# Mutating an antibody against a HicB-like antitoxin domain

The target is a protein from Actinomycetes that contains a HicB-like antitoxin domain, and the sequence shown may be only one domain of it. The binder is an antibody Fv, with residues numbered sequentially along its heavy and light chains.

Target: MADSRTVTVPVVVERDEDGVWCAHAQLRPGLGAHGEGDTEEAALEDLREALTGLIEEFGAPRELSITVAA

Starting design: VH: QVQLQESGPGLVKPSQTLSLTCSFSGFSIATSKGRYGWIRQPSGKGLEWLAHIRYDDIKRYNPSLKSRLTISKDTSKNQVSLKITSVTAADTAVYFCARAELKRHGFDSWGQGTLVTVSS VL: DIQMTQSTSSLSASVGDRVTITCRASQSIGNWLNWYQQKPGKAVKLLIYWISNLMSGVPSRFSGSGSGTDYTLTISSLQQEDFATYFCQQSNPRTSTFGQGTKLEIK

In silico complex, binder last:
């Protein structure tokens, strides 16, 4: 049984000029990843795998959660 | 043991199509998540990335050569192939295939290269 | 399109020297910078990924650093076997570009 932790990052997702879905996010300035896929969901999953690798290597960022009115 | 082996024609005449095949052993491209690329090197010059194909068939090409390049894979043969149309003497080079793990993006396994000469 | 420039095409140094090879990107490339070693008759070898992470089996005398657009590969005490050409590479998922290479010669 492994411990797990949720890390949340802002993401940019868009289709590029070749019609490929591209996603990207940064864990911190200068440390980030990209994902690609034939659907938006596939690109996000690709990005999730890449970010997981970076977190395993460099550690997760510190987070502060705040609640704001909608 | 992971190995990559390029296979090509050696000599190709100008205006013909150059076809290259990379055969993989020691792992399966059908079951692995990776990127498989082609890089070339003219004699005495640097490395030029040509194209790569991902495990999921997403393909990317060097923009300056895109109209002449076609990359493909055949998972049943454990092979990746590259075609270059309308070759000239400028396409004379050693051609390498290489593999990158999806997470790191660096080409961590390379073939030894195959020389292709474009000459009449 | 991202261009990678290695302004020095050839360096001469002696065994034991500290050697620095530089690489500049035409725009910021984040953490996606790799270094390769090429020797005649041998397969190209990935030395460093993500700017500074050594591949398994790479001697600790090799190190990488940099950020933004400026990156360096350093060999802290040059050995006879370090004769080679060194390439930087930007590994953006859409395209990939290599620097022109820096040939390291021992004199």

The site on the target spans strands, loops and a helical face. The strands and loops present acidic Asp16, Glu17, Asp18 and Glu36, along with Val20 and the stretch from Gly30 to His34. The helical face carries acidic Asp46, Glu49 and Glu57 beside nonpolar Ala50, Leu54 and Phe58.

All structures and binding outcomes here are computed predictions, and none comes from an experiment.

## 1. Light proline 93 to histidine

Mutating light proline 93 to histidine, in CDR-L3, is predicted to be advantageous over the starting design. Both side chains rest against target His34 and Glu36, so the local contacts do not explain the gain, although a larger, polar ring may suit these polar neighbours. Elsewhere, heavy Arg54 now packs against target Glu36, and heavy Lys103 against target Glu49. The mutation is carried forward.

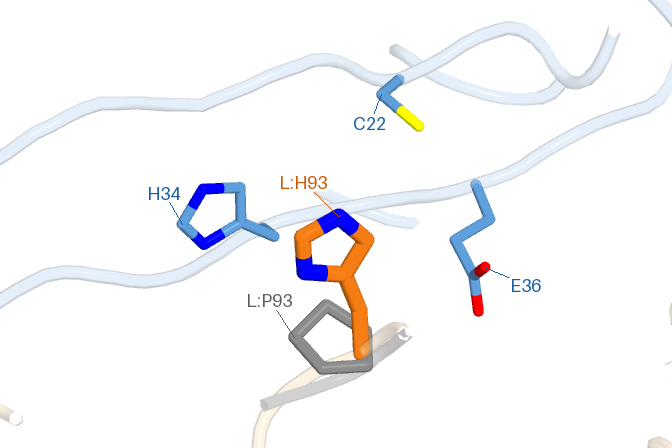
Light proline 93 (gray) to histidine (orange), with target Cys22, His34 and Glu36 in blue. In every panel, a dashed line is a polar contact in that particular model; some don't hold up in repeat predictions, and the text doesn't count them.

## 2. Heavy isoleucine 58 to leucine

With heavy isoleucine 58 changed to leucine, predicted binding is greatly reduced. In CDR-H2, isoleucine lies across target Val20, Glu36 and Gly37, whereas leucine misses Gly37. Light His93 gains contact with target Cys22, but light Asn31 leaves target Leu31, and both it and light Trp32 lose their hydrogen bonds to the target Gly32 backbone. Since the two side chains are isomers, branching probably matters for how the antibody sits. Isoleucine stays.

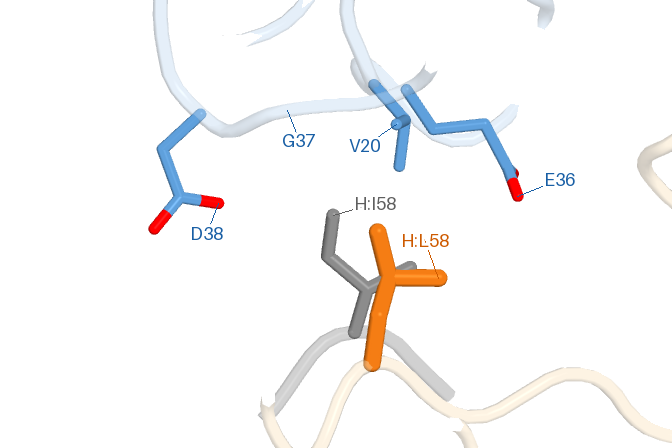
Heavy isoleucine 58 to leucine, with target Val20, Glu36, Gly37 and Asp38.

## 3. Light asparagine 31 to serine

Changing light asparagine 31 to serine, in CDR-L1, gives a poorer predicted binder than the best design so far. Asparagine touches target Leu31 and hydrogen bonds to the backbone of target Gly32. Serine gives up both and contacts target Phe58 instead. Light Trp32 picks up target Leu54, while heavy Arg35 loses a salt bridge to target Glu36. Serine may be too short to make asparagine's bond, and it is not kept.

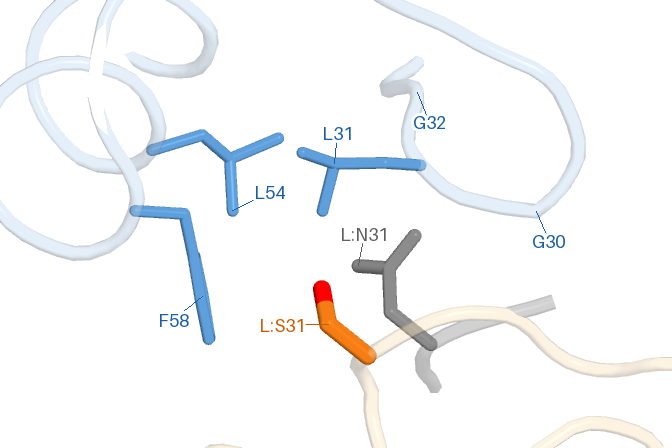
Light asparagine 31 to serine, with target Gly30, Leu31, Gly32, Leu54 and Phe58.

## 4. Heavy arginine 54 to lysine

The mutation of heavy arginine 54 to lysine is predicted to be harmful. This CDR-H2 arginine forms salt bridges with target Glu36 and Asp46, linking strand and helix. Lysine still touches Glu36 but pairs its charge only with Asp46. Heavy Tyr55 gains a hydrogen bond to target Asp46, while heavy Lys103 leaves target Glu49 and light Asn53 loses its hydrogen bond to target Glu57. Arginine's broad guanidinium group probably spans the acids better, and it remains.

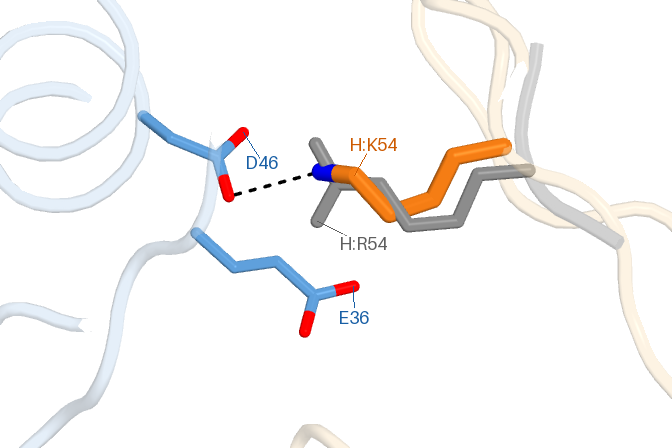
Heavy arginine 54 to lysine, beside target Glu36 and Asp46.

## 5. Light asparagine 31 to glycine

When light asparagine 31 is mutated to glycine, the antibody is much less likely to bind, by the model. The contacts with target Leu31 and Gly32 give way to a faint brush with Gly30. Also lost are the links from heavy Lys103, light Asn53 and light Arg94 to the target: packing with Glu49, hydrogen bonding with Glu57 and charge pairing with Asp16, respectively. Glycine may loosen the loop as well as remove the side chain. Asparagine stays.

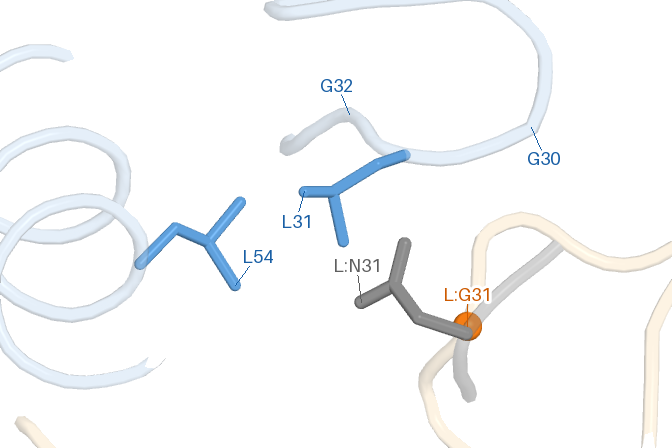
Light asparagine 31 to glycine, with target Gly30, Leu31, Gly32 and Leu54.

## 6. Light asparagine 53 to arginine

Predicted binding is improved by mutating light asparagine 53 to arginine, in CDR-L2. Asparagine touches target Glu57 and hydrogen bonds to it. Arginine makes a salt bridge there and also reaches target Phe58. Light Asn31 adds a backbone-to-backbone hydrogen bond with target Gly30, though light Arg94 lets go of target Asp16. Matching the helix's negative charge plausibly outweighs that loss. Light Arg53 joins light His93 in the best design so far.

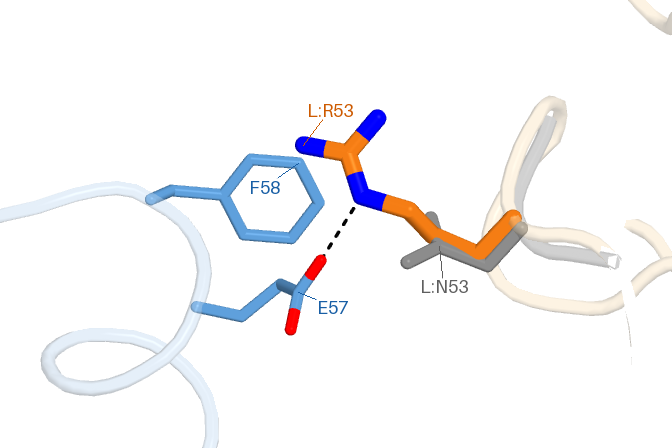
Light asparagine 53 to arginine, beside target Glu57 and Phe58.

## 7. Light asparagine 31 to serine, with light Arg53 present

On this updated design, light asparagine 31 to serine is predicted to be damaging. The backbone bond to target Gly30 survives, as it needs no particular side chain, but the contacts with target Leu31 and Gly32 disappear. Light Trp32 again gains target Leu54. The repeated pattern suggests that asparagine's side chain matters in both settings, and it is retained.

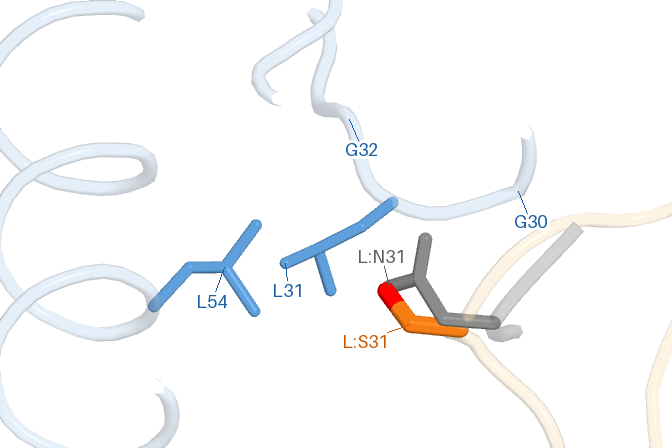
Light asparagine 31 to serine, shown with target Gly30, Leu31, Gly32 and Leu54.

## 8. Heavy arginine 54 to lysine, with light Arg53 present

Heavy arginine 54 to lysine, also tried on the updated design, reduces predicted binding. Lysine keeps the salt bridge to target Asp46 but exchanges the one to target Glu36 for a hydrogen bond to that residue's backbone. Light Trp50 gains contact with target Gly53, and light Arg94 pairs with target Asp16 again. These additions apparently cannot replace the missing charge pair, so arginine stays.

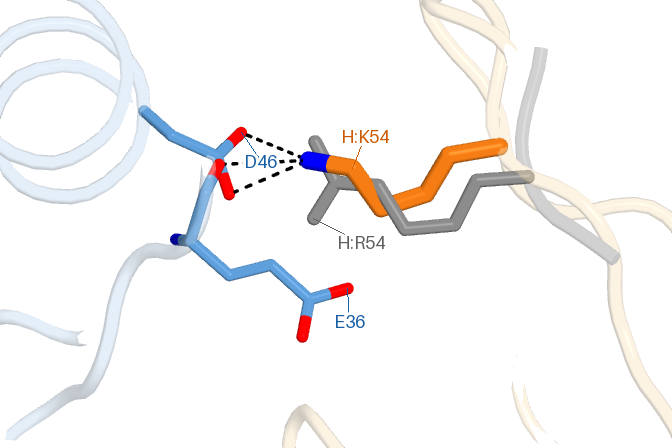
Heavy arginine 54 to lysine, shown with target Glu36 and Asp46.

## 9. Heavy arginine 60 to tyrosine

Mutating heavy arginine 60 to tyrosine, in CDR-H2, yields a far poorer predicted binder. Arginine lies against target Val20 and forms salt bridges with target Asp16, Asp18 and Glu36. The variant cannot be placed reliably on the target, so its contacts are unknown. A bulky, neutral ring is presumably a poor match for this acidic cluster. The mutation is dropped.

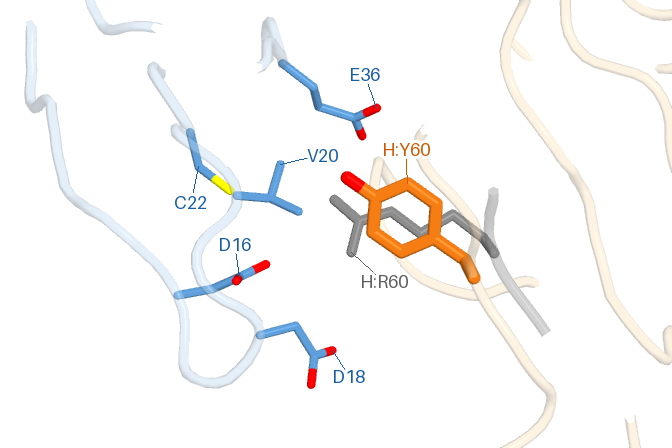
Heavy arginine 60 to tyrosine, with target Asp16, Asp18, Val20, Cys22 and Glu36.

## 10. Heavy arginine 54 to tyrosine

The change of heavy arginine 54 to tyrosine is predicted to be severely damaging. The model gives no trustworthy arrangement for this complex either. Chemistry offers a likely reason: tyrosine has no positive charge with which to replace arginine's salt bridges to target Glu36 and Asp46. The best design so far is unchanged.

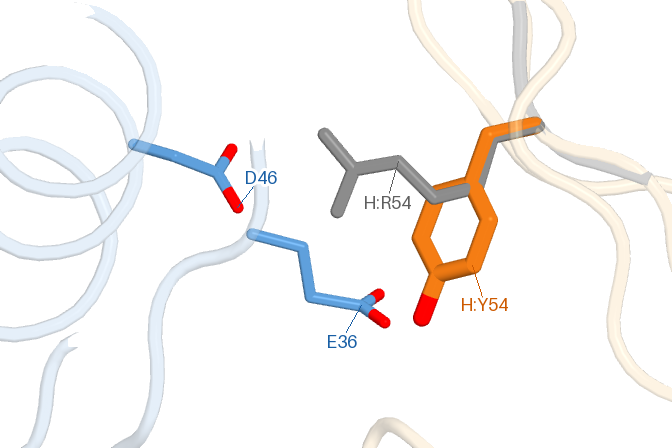
Heavy arginine 54 to tyrosine, overlaid on the earlier design's pose, with target Glu36 and Asp46.

## 11. Heavy arginine 60 to alanine

Heavy arginine 60 to alanine makes the antibody less likely to bind, by the model. Alanine holds no lasting contact with the acidic cluster or target Val20. Heavy Ile58 also loses Val20, and light His93 loses target Glu36. Light Arg94 switches from target Glu17 to Asp16 and Asp18, and the light Asn92 backbone hydrogen bonds to target His34. This partial compensation, together with alanine's small size, may explain why the penalty is milder than with tyrosine. Arginine remains.

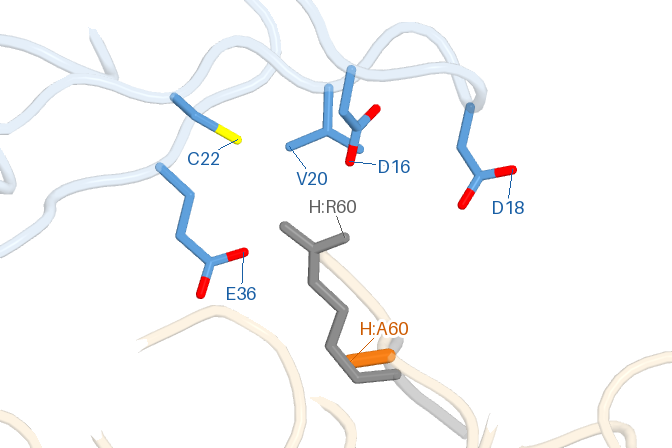
Heavy arginine 60 to alanine, with target Asp16, Asp18, Val20, Cys22 and Glu36.

## 12. Light arginine 94 to glutamate

Mutating light arginine 94 to glutamate, in CDR-L3, is predicted to be harmful. The salt bridge to target Glu17 vanishes, glutamate finds no stable partner, and the antibody shifts on the target. Repulsion is the likely cause, since the mutation puts a negative charge near target Asp16, Glu17 and Asp18. It is not carried forward.

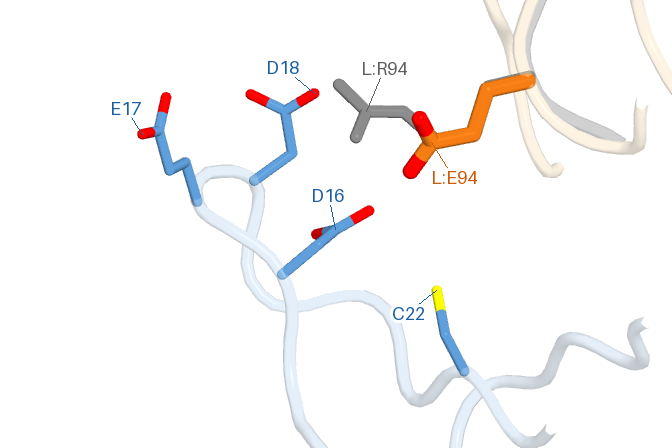
Light arginine 94 to glutamate, with target Asp16, Glu17, Asp18 and Cys22.

## 13. Heavy arginine 60 to lysine

With heavy arginine 60 mutated to lysine, predicted binding is reduced. Lysine preserves the salt bridges to target Asp16 and Glu36 but loses target Asp18 and Val20. Heavy Arg54 also stops packing against target Glu36. As at heavy position 54, charge alone seems insufficient: arginine's flat, forked tip can face several acids more readily than lysine's compact amine. Arginine is kept.

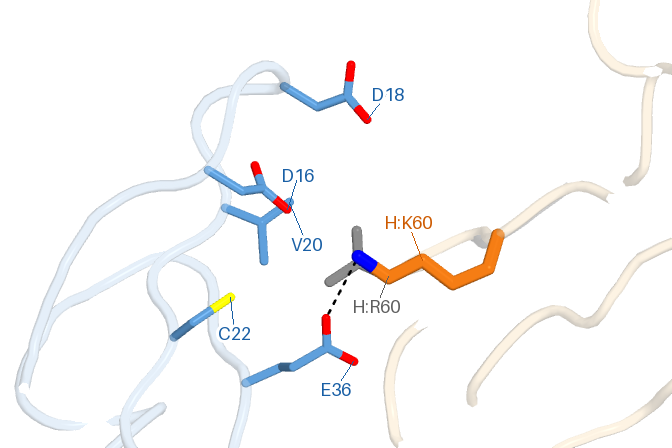
Heavy arginine 60 to lysine, with target Asp16, Asp18, Val20, Cys22 and Glu36.

## 14. Heavy lysine 103 to histidine

Changing heavy lysine 103 to histidine, in CDR-H3, gives a better predicted binder. Lysine only grazes target Glu49, Ala50 and Gly53. Histidine settles against target Asp46, Glu49 and Ala50 and hydrogen bonds to Asp46, while light Arg94 gains salt bridges to target Asp16 and Asp18. Even on an acidic surface, a well-seated polar ring can apparently do more than a loosely placed positive charge. The mutation enters the best design so far.

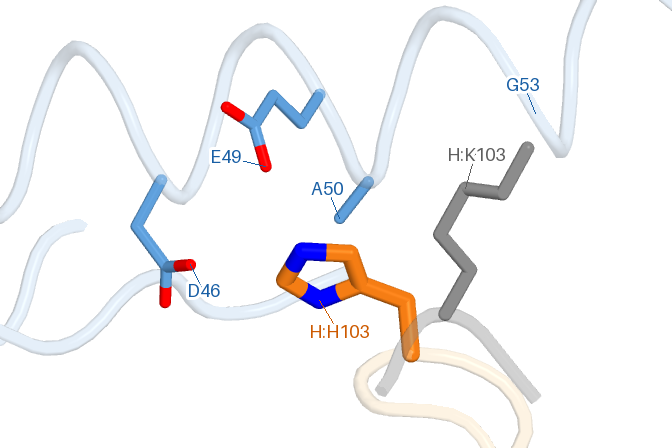
Heavy lysine 103 to histidine, with target Asp46, Glu49, Ala50 and Gly53.

## 15. Light arginine 53 to lysine

The mutation of light arginine 53 to lysine is predicted to be tolerated, with about the same outcome as the best design so far. Lysine keeps the packing and salt bridge with target Glu57 but no longer touches target Phe58. This suggests that the charge pair matters more here than contact with the ring. With no clear gain, arginine stays.

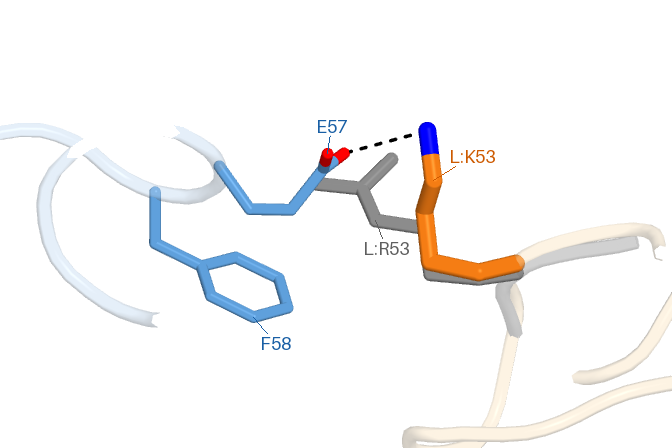
Light arginine 53 to lysine, beside target Glu57 and Phe58.

## 16. Heavy lysine 33 to arginine

Mutating heavy lysine 33 to arginine, in CDR-H1, leaves predicted binding essentially unchanged. Each side chain forms a salt bridge with target Glu49, so either positive group appears to serve. Lysine is retained.

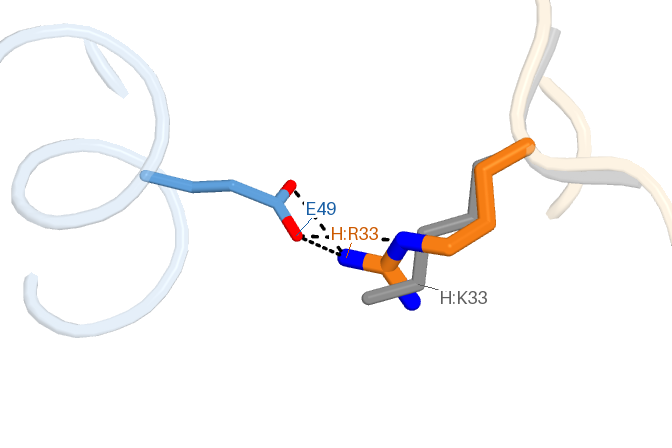
Heavy lysine 33 to arginine, beside target Glu49.

## The resulting design

The best design overall is the one from trial 14. It combines light proline 93 to histidine, light asparagine 53 to arginine and heavy lysine 103 to histidine. It is a far better predicted binder than the start, and its interface is modelled with confidence.

Final design: VH: QVQLQESGPGLVKPSQTLSLTCSFSGFSIATSKGRYGWIRQPSGKGLEWLAHIRYDDIKRYNPSLKSRLTISKDTSKNQVSLKITSVTAADTAVYFCARAELHRHGFDSWGQGTLVTVSS VL: DIQMTQSTSSLSASVGDRVTITCRASQSIGNWLNWYQQKPGKAVKLLIYWISRLMSGVPSRFSGSGSGTDYTLTISSLQQEDFATYFCQQSNHRTSTFGQGTKLEIK

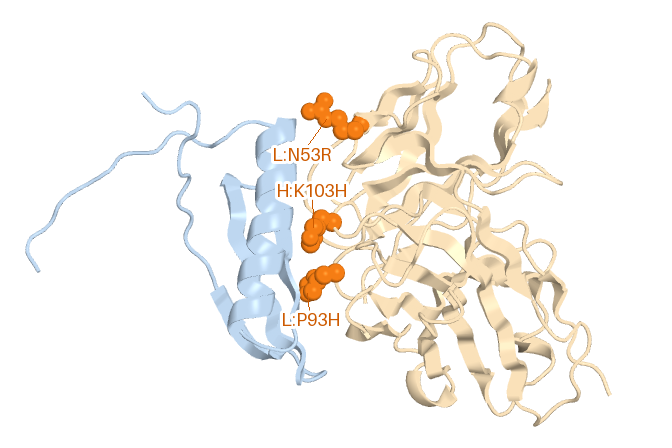
The whole final complex, with the target in pale blue, the antibody in pale orange and the side chains that differ from the start as orange spheres.

## What this target wants from a binder

The predictions favor positive side chains placed against the target's acids. Arginine is preferred where several acids meet: at heavy 54, between target Glu36 and Asp46, and at heavy 60, among target Asp16, Asp18 and Glu36. Either arginine or lysine serves at heavy 33 and light 53, which face target Glu49 and Glu57, respectively. Light Arg94 complements target Asp16 through Asp18.

Elsewhere the predictions favor fit and hydrogen bonding: isoleucine at heavy 58, asparagine at light 31 against the target backbone, and histidine at light 93 and heavy 103. Light Trp32 and Trp50 supply aromatic packing, and heavy Arg35 and Lys66 add salt bridges, though no trial tests these positions.

The changes to avoid, by the model, are lysine or tyrosine at heavy 54 and 60, alanine at heavy 60, a negative charge at light 94, a shorter side chain at light 31, and leucine at heavy 58. Even a conservative mutation can reduce predicted binding when the position depends on side-chain shape.